Student: A tryptophan sits on a helix in the site this antibody Fv faces. The target is a DUF2493 domain-containing protein from Actinomycetes.

Target sequence: MRILLTGSRDWPRPQTVSMALWSLYEEAGGPLLVVHGACPTGADSAASEWCRATRCGMEEKHPADWTRHGKKAGPARNQLMVDKGADVCLAFIKDNSKGASHCAERAMGAGIDTRIWRM

Starting antibody: VH: EVQLVQSGAEVKKPGSSVKVSCKASGYTSKPGVTHWVRQAPGQGLEWIGEIVDPRRPPNYNQKFKDRATLTVDKSTSTAYMELSSLRSEDTAVYYCARFGPDSDDSEYSYIWGQGTLVTVSS VL: DIQMTQSPSSVSASVGDRVTITCKASQGISTSLAWYQQKPGKSPKLLIYAASTLQSGVPSRFSDSGSGTDFTLTISSLQPEDFATYFCQQYYSTPVTFGGGTKVEIK

Backbone model:
Amino acid sequence: MRILLTGSRDWPRPQTVSMALWSLYEEAGGPLLVVHGACPTGADSAASEWCRATRCGMEEKHPADWTRHGKKAGPARNQLMVDKGADVCLAFIKDNSKGASHCAERAMGAGIDTRIWRM
Amino acid sequence: EVQLVQSGAEVKKPGSSVKVSCKASGYTSKPGVTHWVRQAPGQGLEWIGEIVDPRRPPNYNQKFKDRATLTVDKSTSTAYMELSSLRSEDTAVYYCARFGPDSDDSEYSYIWGQGTLVTVSS
Amino acid sequence: DIQMTQSPSSVSASVGDRVTITCKASQGISTSLAWYQQKPGKSPKLLIYAASTLQSGVPSRFSDSGSGTDFTLTISSLQPEDFATYFCQQYYSTPVTFGGGTKVEIK
């Protein structure tokens, strides 16, 4: 099962991310492929920790290329991840984070089953 | 509150096998990672392997791969570690430890069992 | 295998002292490091995971710094209940490996 994970860089509860990933592990009947933006904090960091601590998820990391795209690097990376497709999108959105909200909206528009946590 | 309760101490002869159980009580339905670790008298900690459930193959320390078998019985929330071809060097306290959710309210825990002394003597 | 080298092997300190324990990995482990406390006759207890995340219920006098290969556990003001052996652990790759331990003795 291929999981597109997006979320706020200041998402405060890594446990929420971990529980969502465990629920998908049960739903998929086994290990996951977790696709995320490789942010060092927030939801991406929590997902990466879950993958390393459990070995129940492989990671596909898509860091933003700030050198090439400048201020548009985040949106360009998010669009790339959505364009590659996913079985499920998990979105962890704090304070209506623009990046996470936009990524979740693009995933929904692409027909991806999108599940949202808000804080 | 989740607790890991291990089976009692065992005395074994060289060449025999031992099967140590680790039962999760207080919270039984959620997935997690169960690690098995041993500590020989006066020594440090040595990882034997990890298991989640039958849908993911266990990972073993290569040192034990040919002698150790990790299994889980989900219906009883019990993990097992079996070690065969026992030697005196296998005398140790064997621990299970679980990383995973401890309730439906999204709390996470790293919990260790109380340990099981296995003594291998002729 | 990733070898974890821990130092010192023992330290004698007084209540209120700052105690530091170092752990070095033989190759990069990012932040996949945990610290454990083990008292005589007891199982280990998790203090810190992900190199900096304090486990629930662990006092704030415990902290970690570092990433990659070099990590330090700090007890900012040693308390009588902190008498124990401390272990680091990497979980970056299998086999999971532990440091040799540091025995903290109250002087």

What surrounds that tryptophan?

Tutor: Numbering sequentially along each chain, it is target W22, and heavy-chain P31, V33, V52, P101 and Y108 lie against it. The site also offers target Y25 and charged residues, including E26, R52 and R55. None of these antibodies has been made or tested; every structure and outcome is computed.

Student: What do heavy-chain P54L and light-chain Y92E do?

Tutor: Predicted binding is stronger, and both are carried forward. In CDR-L3, the tyrosine rests against target R52, whereas glutamate forms a salt bridge with it. Heavy-chain position 54 has no steady contact either way, so charge pairing is the likelier explanation.

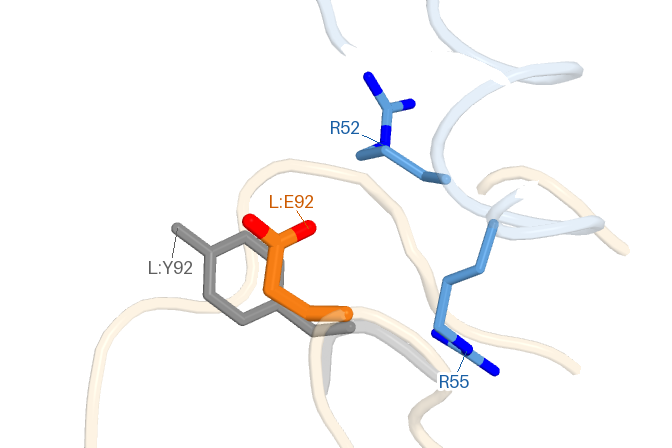
Light-chain Y92E beside target R52 and R55, with the old side chain gray, the new one orange and target residues blue. Dashes in these pictures mark polar contacts in a single prediction; the text counts only contacts that most of the models share.

Student: And heavy-chain V33Y, V52Y and Y108L?

Tutor: That variant ranks far lower. The valines occupy a patch formed by target W22, Y25, T54 and C56, where tyrosines may be too bulky. Leucine also cannot make the side-chain hydrogen bond that heavy-chain Y108 offers target S18. The variant cannot be placed reliably, so these reasons are tentative.

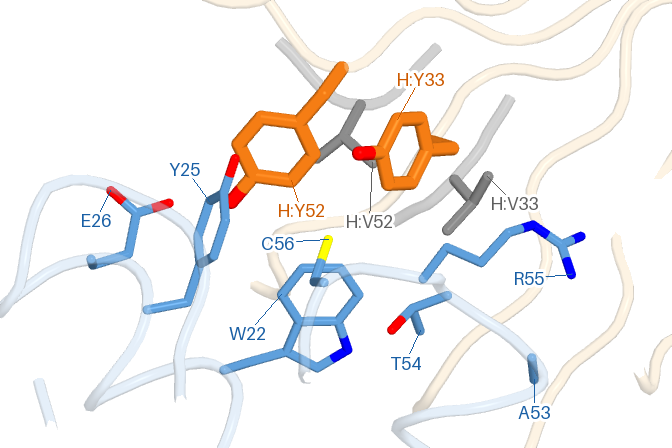
Heavy-chain V52Y and V33Y laid onto the earlier pose, near target W22, Y25, T54 and C56.

Student: What about heavy-chain K30T, S106G and Y108V?

Tutor: Together they are predicted to boost binding, and all three join the best design so far. Position 30, in CDR-H1, trades contact with target M19 for W22. In CDR-H3, glycine skims target Q15, S18 and M19, where serine grazes only Q15, and valine gives up the hydrogen bond to S18. Heavy-chain D53 also no longer sits close to the like-charged target E26. Smaller side chains may let the loops settle better.

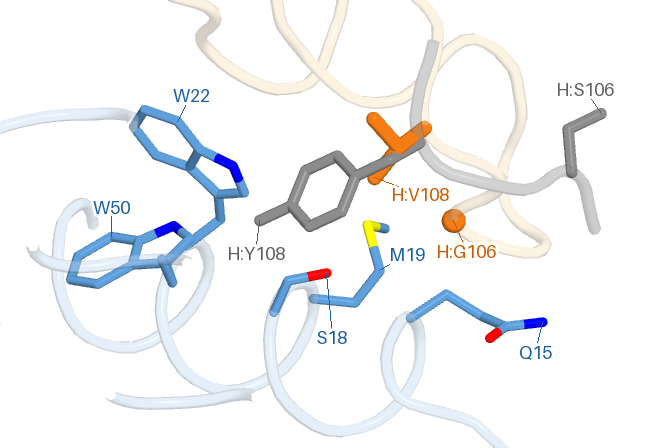
Heavy-chain Y108V and S106G with target Q15, S18, M19 and W22.

Student: How do heavy-chain E50P and R55N fare with light-chain E92D?

Tutor: The calculation strongly disfavors them. The original residues form salt bridges with target R55, E26 and R52, respectively. Two of those charges vanish, the third has less reach, and proline may distort CDR-H2. No dependable pose emerges to show which matters.

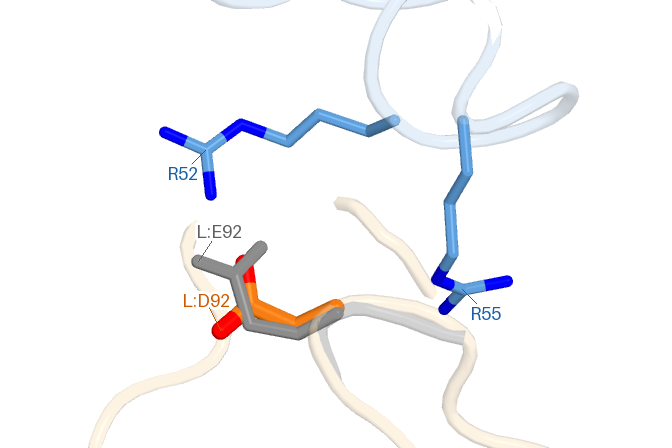
Light-chain E92D laid onto the earlier pose, beside target R52 and R55.

Student: Suppose light-chain E92D comes with light-chain A50G and heavy-chain F99Y?

Tutor: Predicted binding is about the same, so none is kept. Tyrosine covers target A53 and T54 just as phenylalanine does. Glycine loosens the contact with target E49, and aspartate only brushes target R52 and R55. The salt bridge to R52 therefore seems dispensable, at least in this combination.

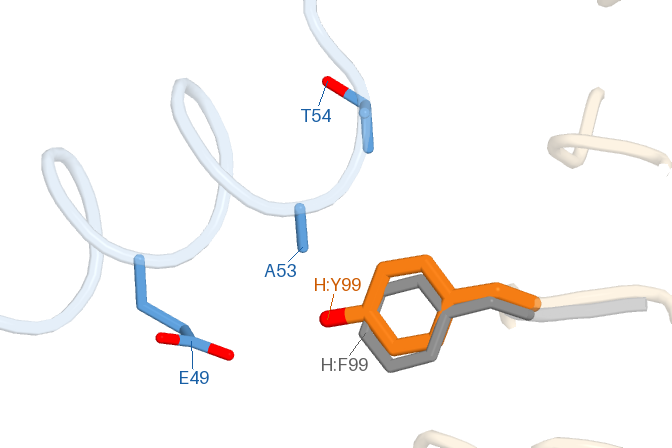
Heavy-chain F99Y with target E49, A53 and T54.

Student: What happens with heavy-chain P57R and light-chain T31K?

Tutor: Predicted binding is much weaker. Neither original residue has a steady contact; the arginine merely grazes target Y25, and the lysine target R52. Contacts appear elsewhere, but heavy-chain T30 leaves target W22, and heavy-chain P31 leaves target Y25 and E26. Perhaps the rigid proline holds CDR-H2 in a shape that helps seat the neighboring loop.

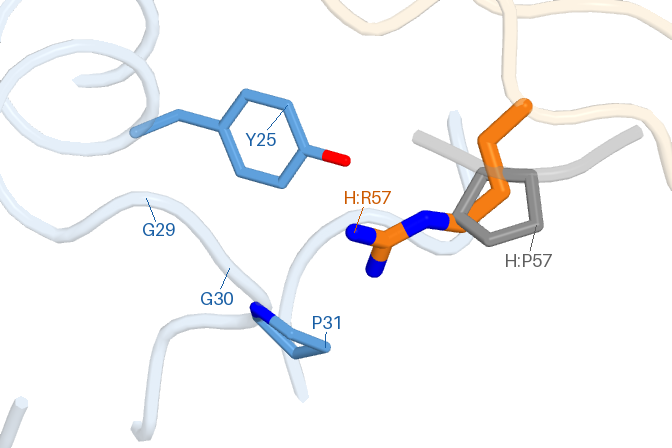
Heavy-chain P57R near target Y25, G29, G30 and P31, with the old binder laid onto the new pose.

Student: And heavy-chain N59G with light-chain E92R?

Tutor: This pair ranks lower. Arginine still touches target R52, but puts like charges together where there was a salt bridge. Glycine loses only a faint contact with target R55. Repulsion is a plausible cause, especially as heavy-chain D53 again approaches target E26, although heavy-chain K74 gains a salt bridge there.

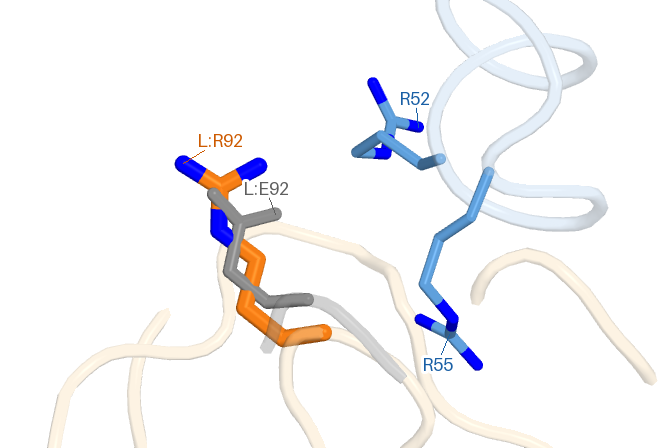
Light-chain E92R with target R52 and R55.

Student: What of heavy-chain V52F, D53L and D104W?

Tutor: They are predicted to weaken binding greatly. Valine nestles among target W22, Y25 and C56, while phenylalanine lies against target R55 and C56. Leucine loses the hydrogen bond to target Y25, and tryptophan a glancing contact with target M19. Heavy-chain R55 also loses its salt bridge to target E26, suggesting that CDR-H2 shifts to fit the ring.

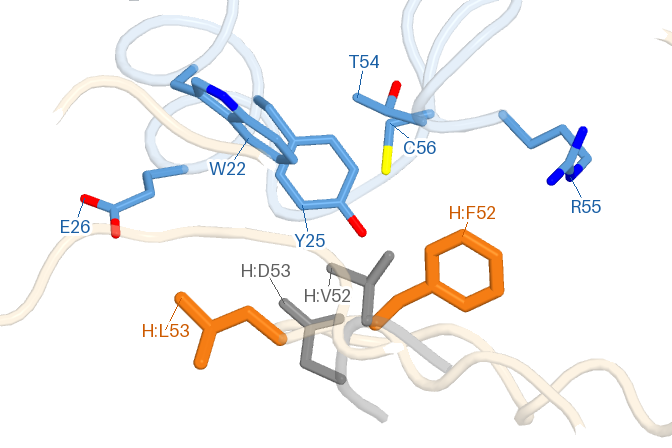
Heavy-chain V52F and D53L with target W22, Y25, E26, R55 and C56.

Student: How does heavy-chain P57R do alongside heavy-chain D105S?

Tutor: It ranks far lower. Serine removes the CDR-H3 salt bridge to target R13, and arginine finds no steady partner. Both variants containing P57R fall sharply, which points toward the proline, though neither isolates it.

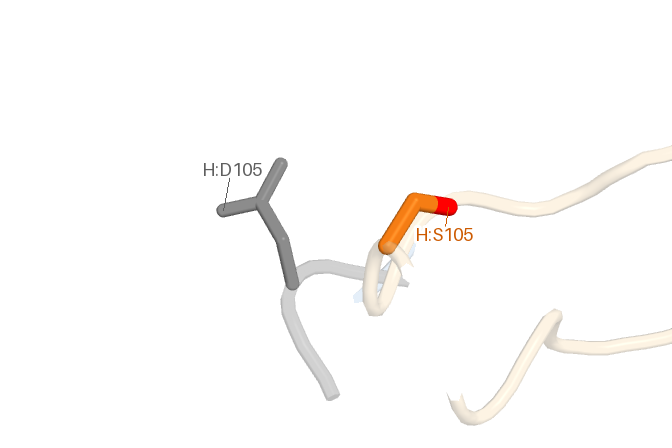
Heavy-chain D105S, with the old binder laid onto the new pose and no target residue close enough to draw.

Student: What about heavy-chain P31I, R55N and G106E?

Tutor: These are predicted to diminish binding. Isoleucine keeps the contacts with target W22 and Y25 but loses E26. Asparagine hydrogen-bonds to the backbone of target G29, giving up arginine's contact with Y25 and salt bridge to E26. Glutamate gains a salt bridge to target R13, apparently too little to compensate.

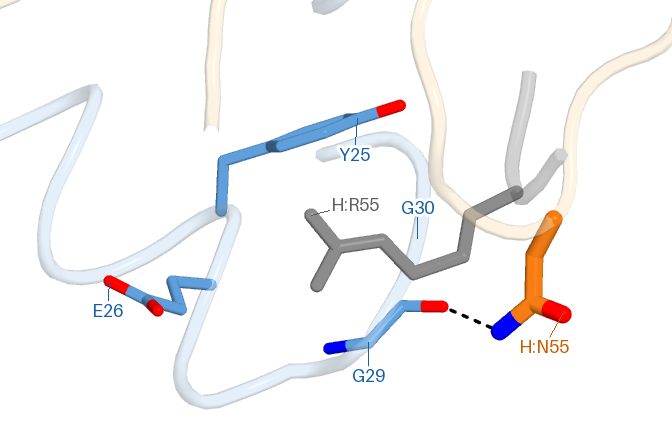
Heavy-chain R55N with target Y25, E26, G29 and G30.

Student: And heavy-chain V52F, D53F and F99L?

Tutor: The calculation disfavors this variant. Phenylalanine at 52 again leaves target W22 and Y25 for R55, and position 53 loses its hydrogen bond to Y25. Leucine preserves the contacts with target A53 and T54, so the CDR-H2 mutations are the likelier cause.

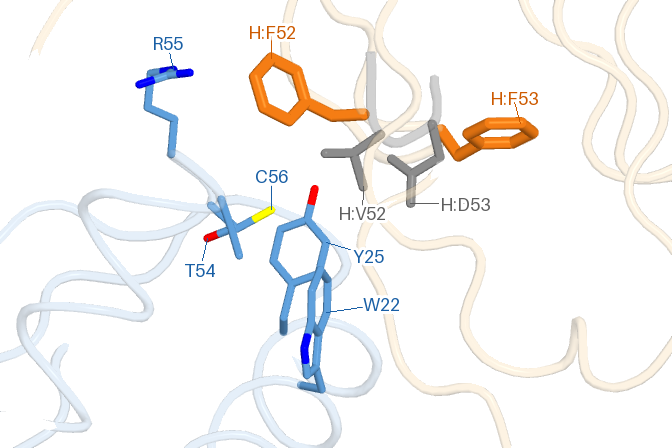
Heavy-chain V52F and D53F with target W22, Y25, R55 and C56.

Student: What do heavy-chain S103D and Y110F do?

Tutor: The ranking is essentially unchanged, and neither is kept. Position 103 only skims target M19 with either side chain, and 110 has no steady contact. These CDR-H3 positions seem peripheral.

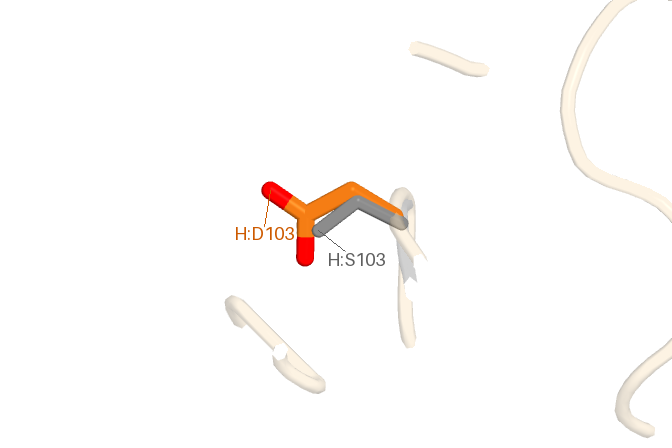
Heavy-chain S103D, with no target residue close enough to draw.

Student: How about heavy-chain E50H and V52I?

Tutor: Predicted binding is far weaker. Histidine still touches target R55, but without the salt bridge. Isoleucine keeps target Y25 and C56 but loses W22, while heavy-chain D53 and R55 stop lying against Y25. The lost charge, the extra bulk or both could be responsible.

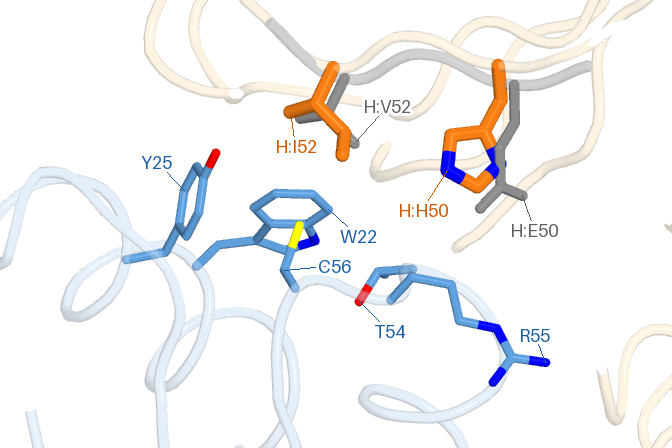
Heavy-chain V52I and E50H with target W22, Y25, R55 and C56.

Student: What if heavy-chain T30K and L54P restore those starting residues?

Tutor: The variant ranks about level, so the best design so far stands. Lysine exchanges threonine's contact with target W22 for M19 and a salt bridge to E26, while position 54 still lacks a steady partner. This suggests that the earlier gains owe more to light-chain Y92E and the heavy-chain S106G and Y108V pair.

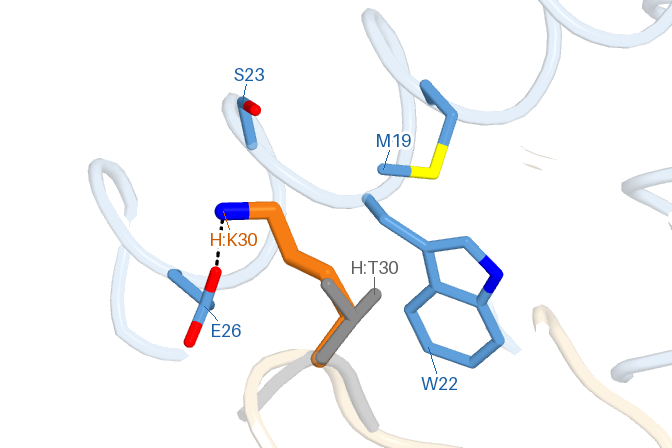
Heavy-chain T30K with target M19, W22, S23 and E26.

Student: And heavy-chain V33S, E50Q and R55F?

Tutor: They are strongly disfavored by the calculation, and the antibody adopts a different pose. Position 33 leaves target T54 to hydrogen-bond with Y25, glutamine reaches the backbone of target A28, and phenylalanine has no steady contact. The salt bridges to target R55 and E26 are gone; they probably help orient the antibody.

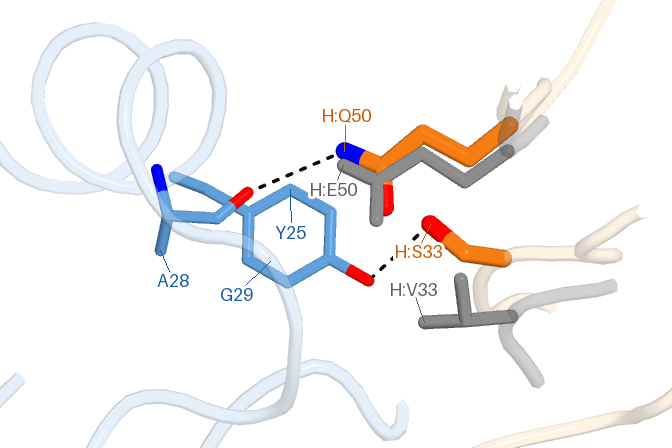
Heavy-chain E50Q and V33S near target Y25, A28 and G29, with the old binder laid onto the new pose.

Student: Which design ranks highest overall?

Tutor: The one carrying heavy-chain K30T, P54L, S106G and Y108V with light-chain Y92E. Its predicted binding is far stronger than the starting antibody's, and its interface is modelled with confidence.

Final sequence: VH: EVQLVQSGAEVKKPGSSVKVSCKASGYTSTPGVTHWVRQAPGQGLEWIGEIVDLRRPPNYNQKFKDRATLTVDKSTSTAYMELSSLRSEDTAVYYCARFGPDSDDGEVSYIWGQGTLVTVSS VL: DIQMTQSPSSVSASVGDRVTITCKASQGISTSLAWYQQKPGKSPKLLIYAASTLQSGVPSRFSDSGSGTDFTLTISSLQPEDFATYFCQQYESTPVTFGGGTKVEIK

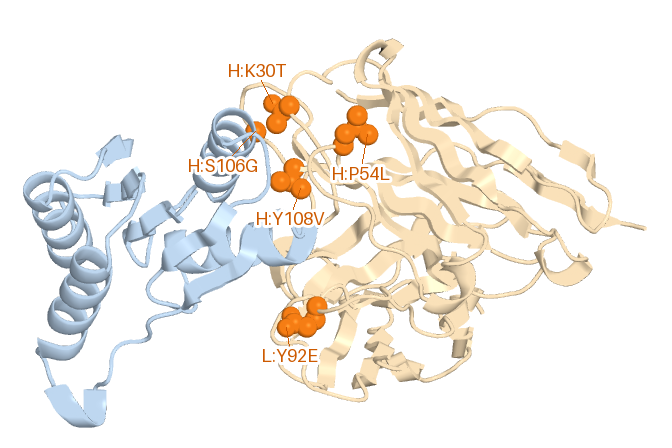
The whole final complex, with the target pale blue, the binder pale orange and side chains that differ from the start as orange spheres.

Student: So what does this target want from a binder?

Tutor: The predictions favor compact nonpolar residues around target W22, namely heavy-chain P31, V52 and P101, with heavy-chain D53 hydrogen-bonding to target Y25. Heavy-chain F99 covers target A53 and T54, where tyrosine also appears tolerated, and light-chain Y91 hydrogen-bonds to target E49, though no variant probes it or P101.

Around that core, they favor complementary charges: heavy-chain E50 opposite target R55, heavy-chain R55 opposite target E26, heavy-chain D105 opposite target R13, and an acidic residue at light-chain 92 near target R52. Smaller residues at heavy-chain 106 and 108 are favored together.

Since every variant combines mutations, these individual preferences are inferences. The predictions argue against enlarging heavy-chain V52, replacing heavy-chain P57 with arginine, removing the heavy-chain salt bridges, or facing target R52 with a positive charge.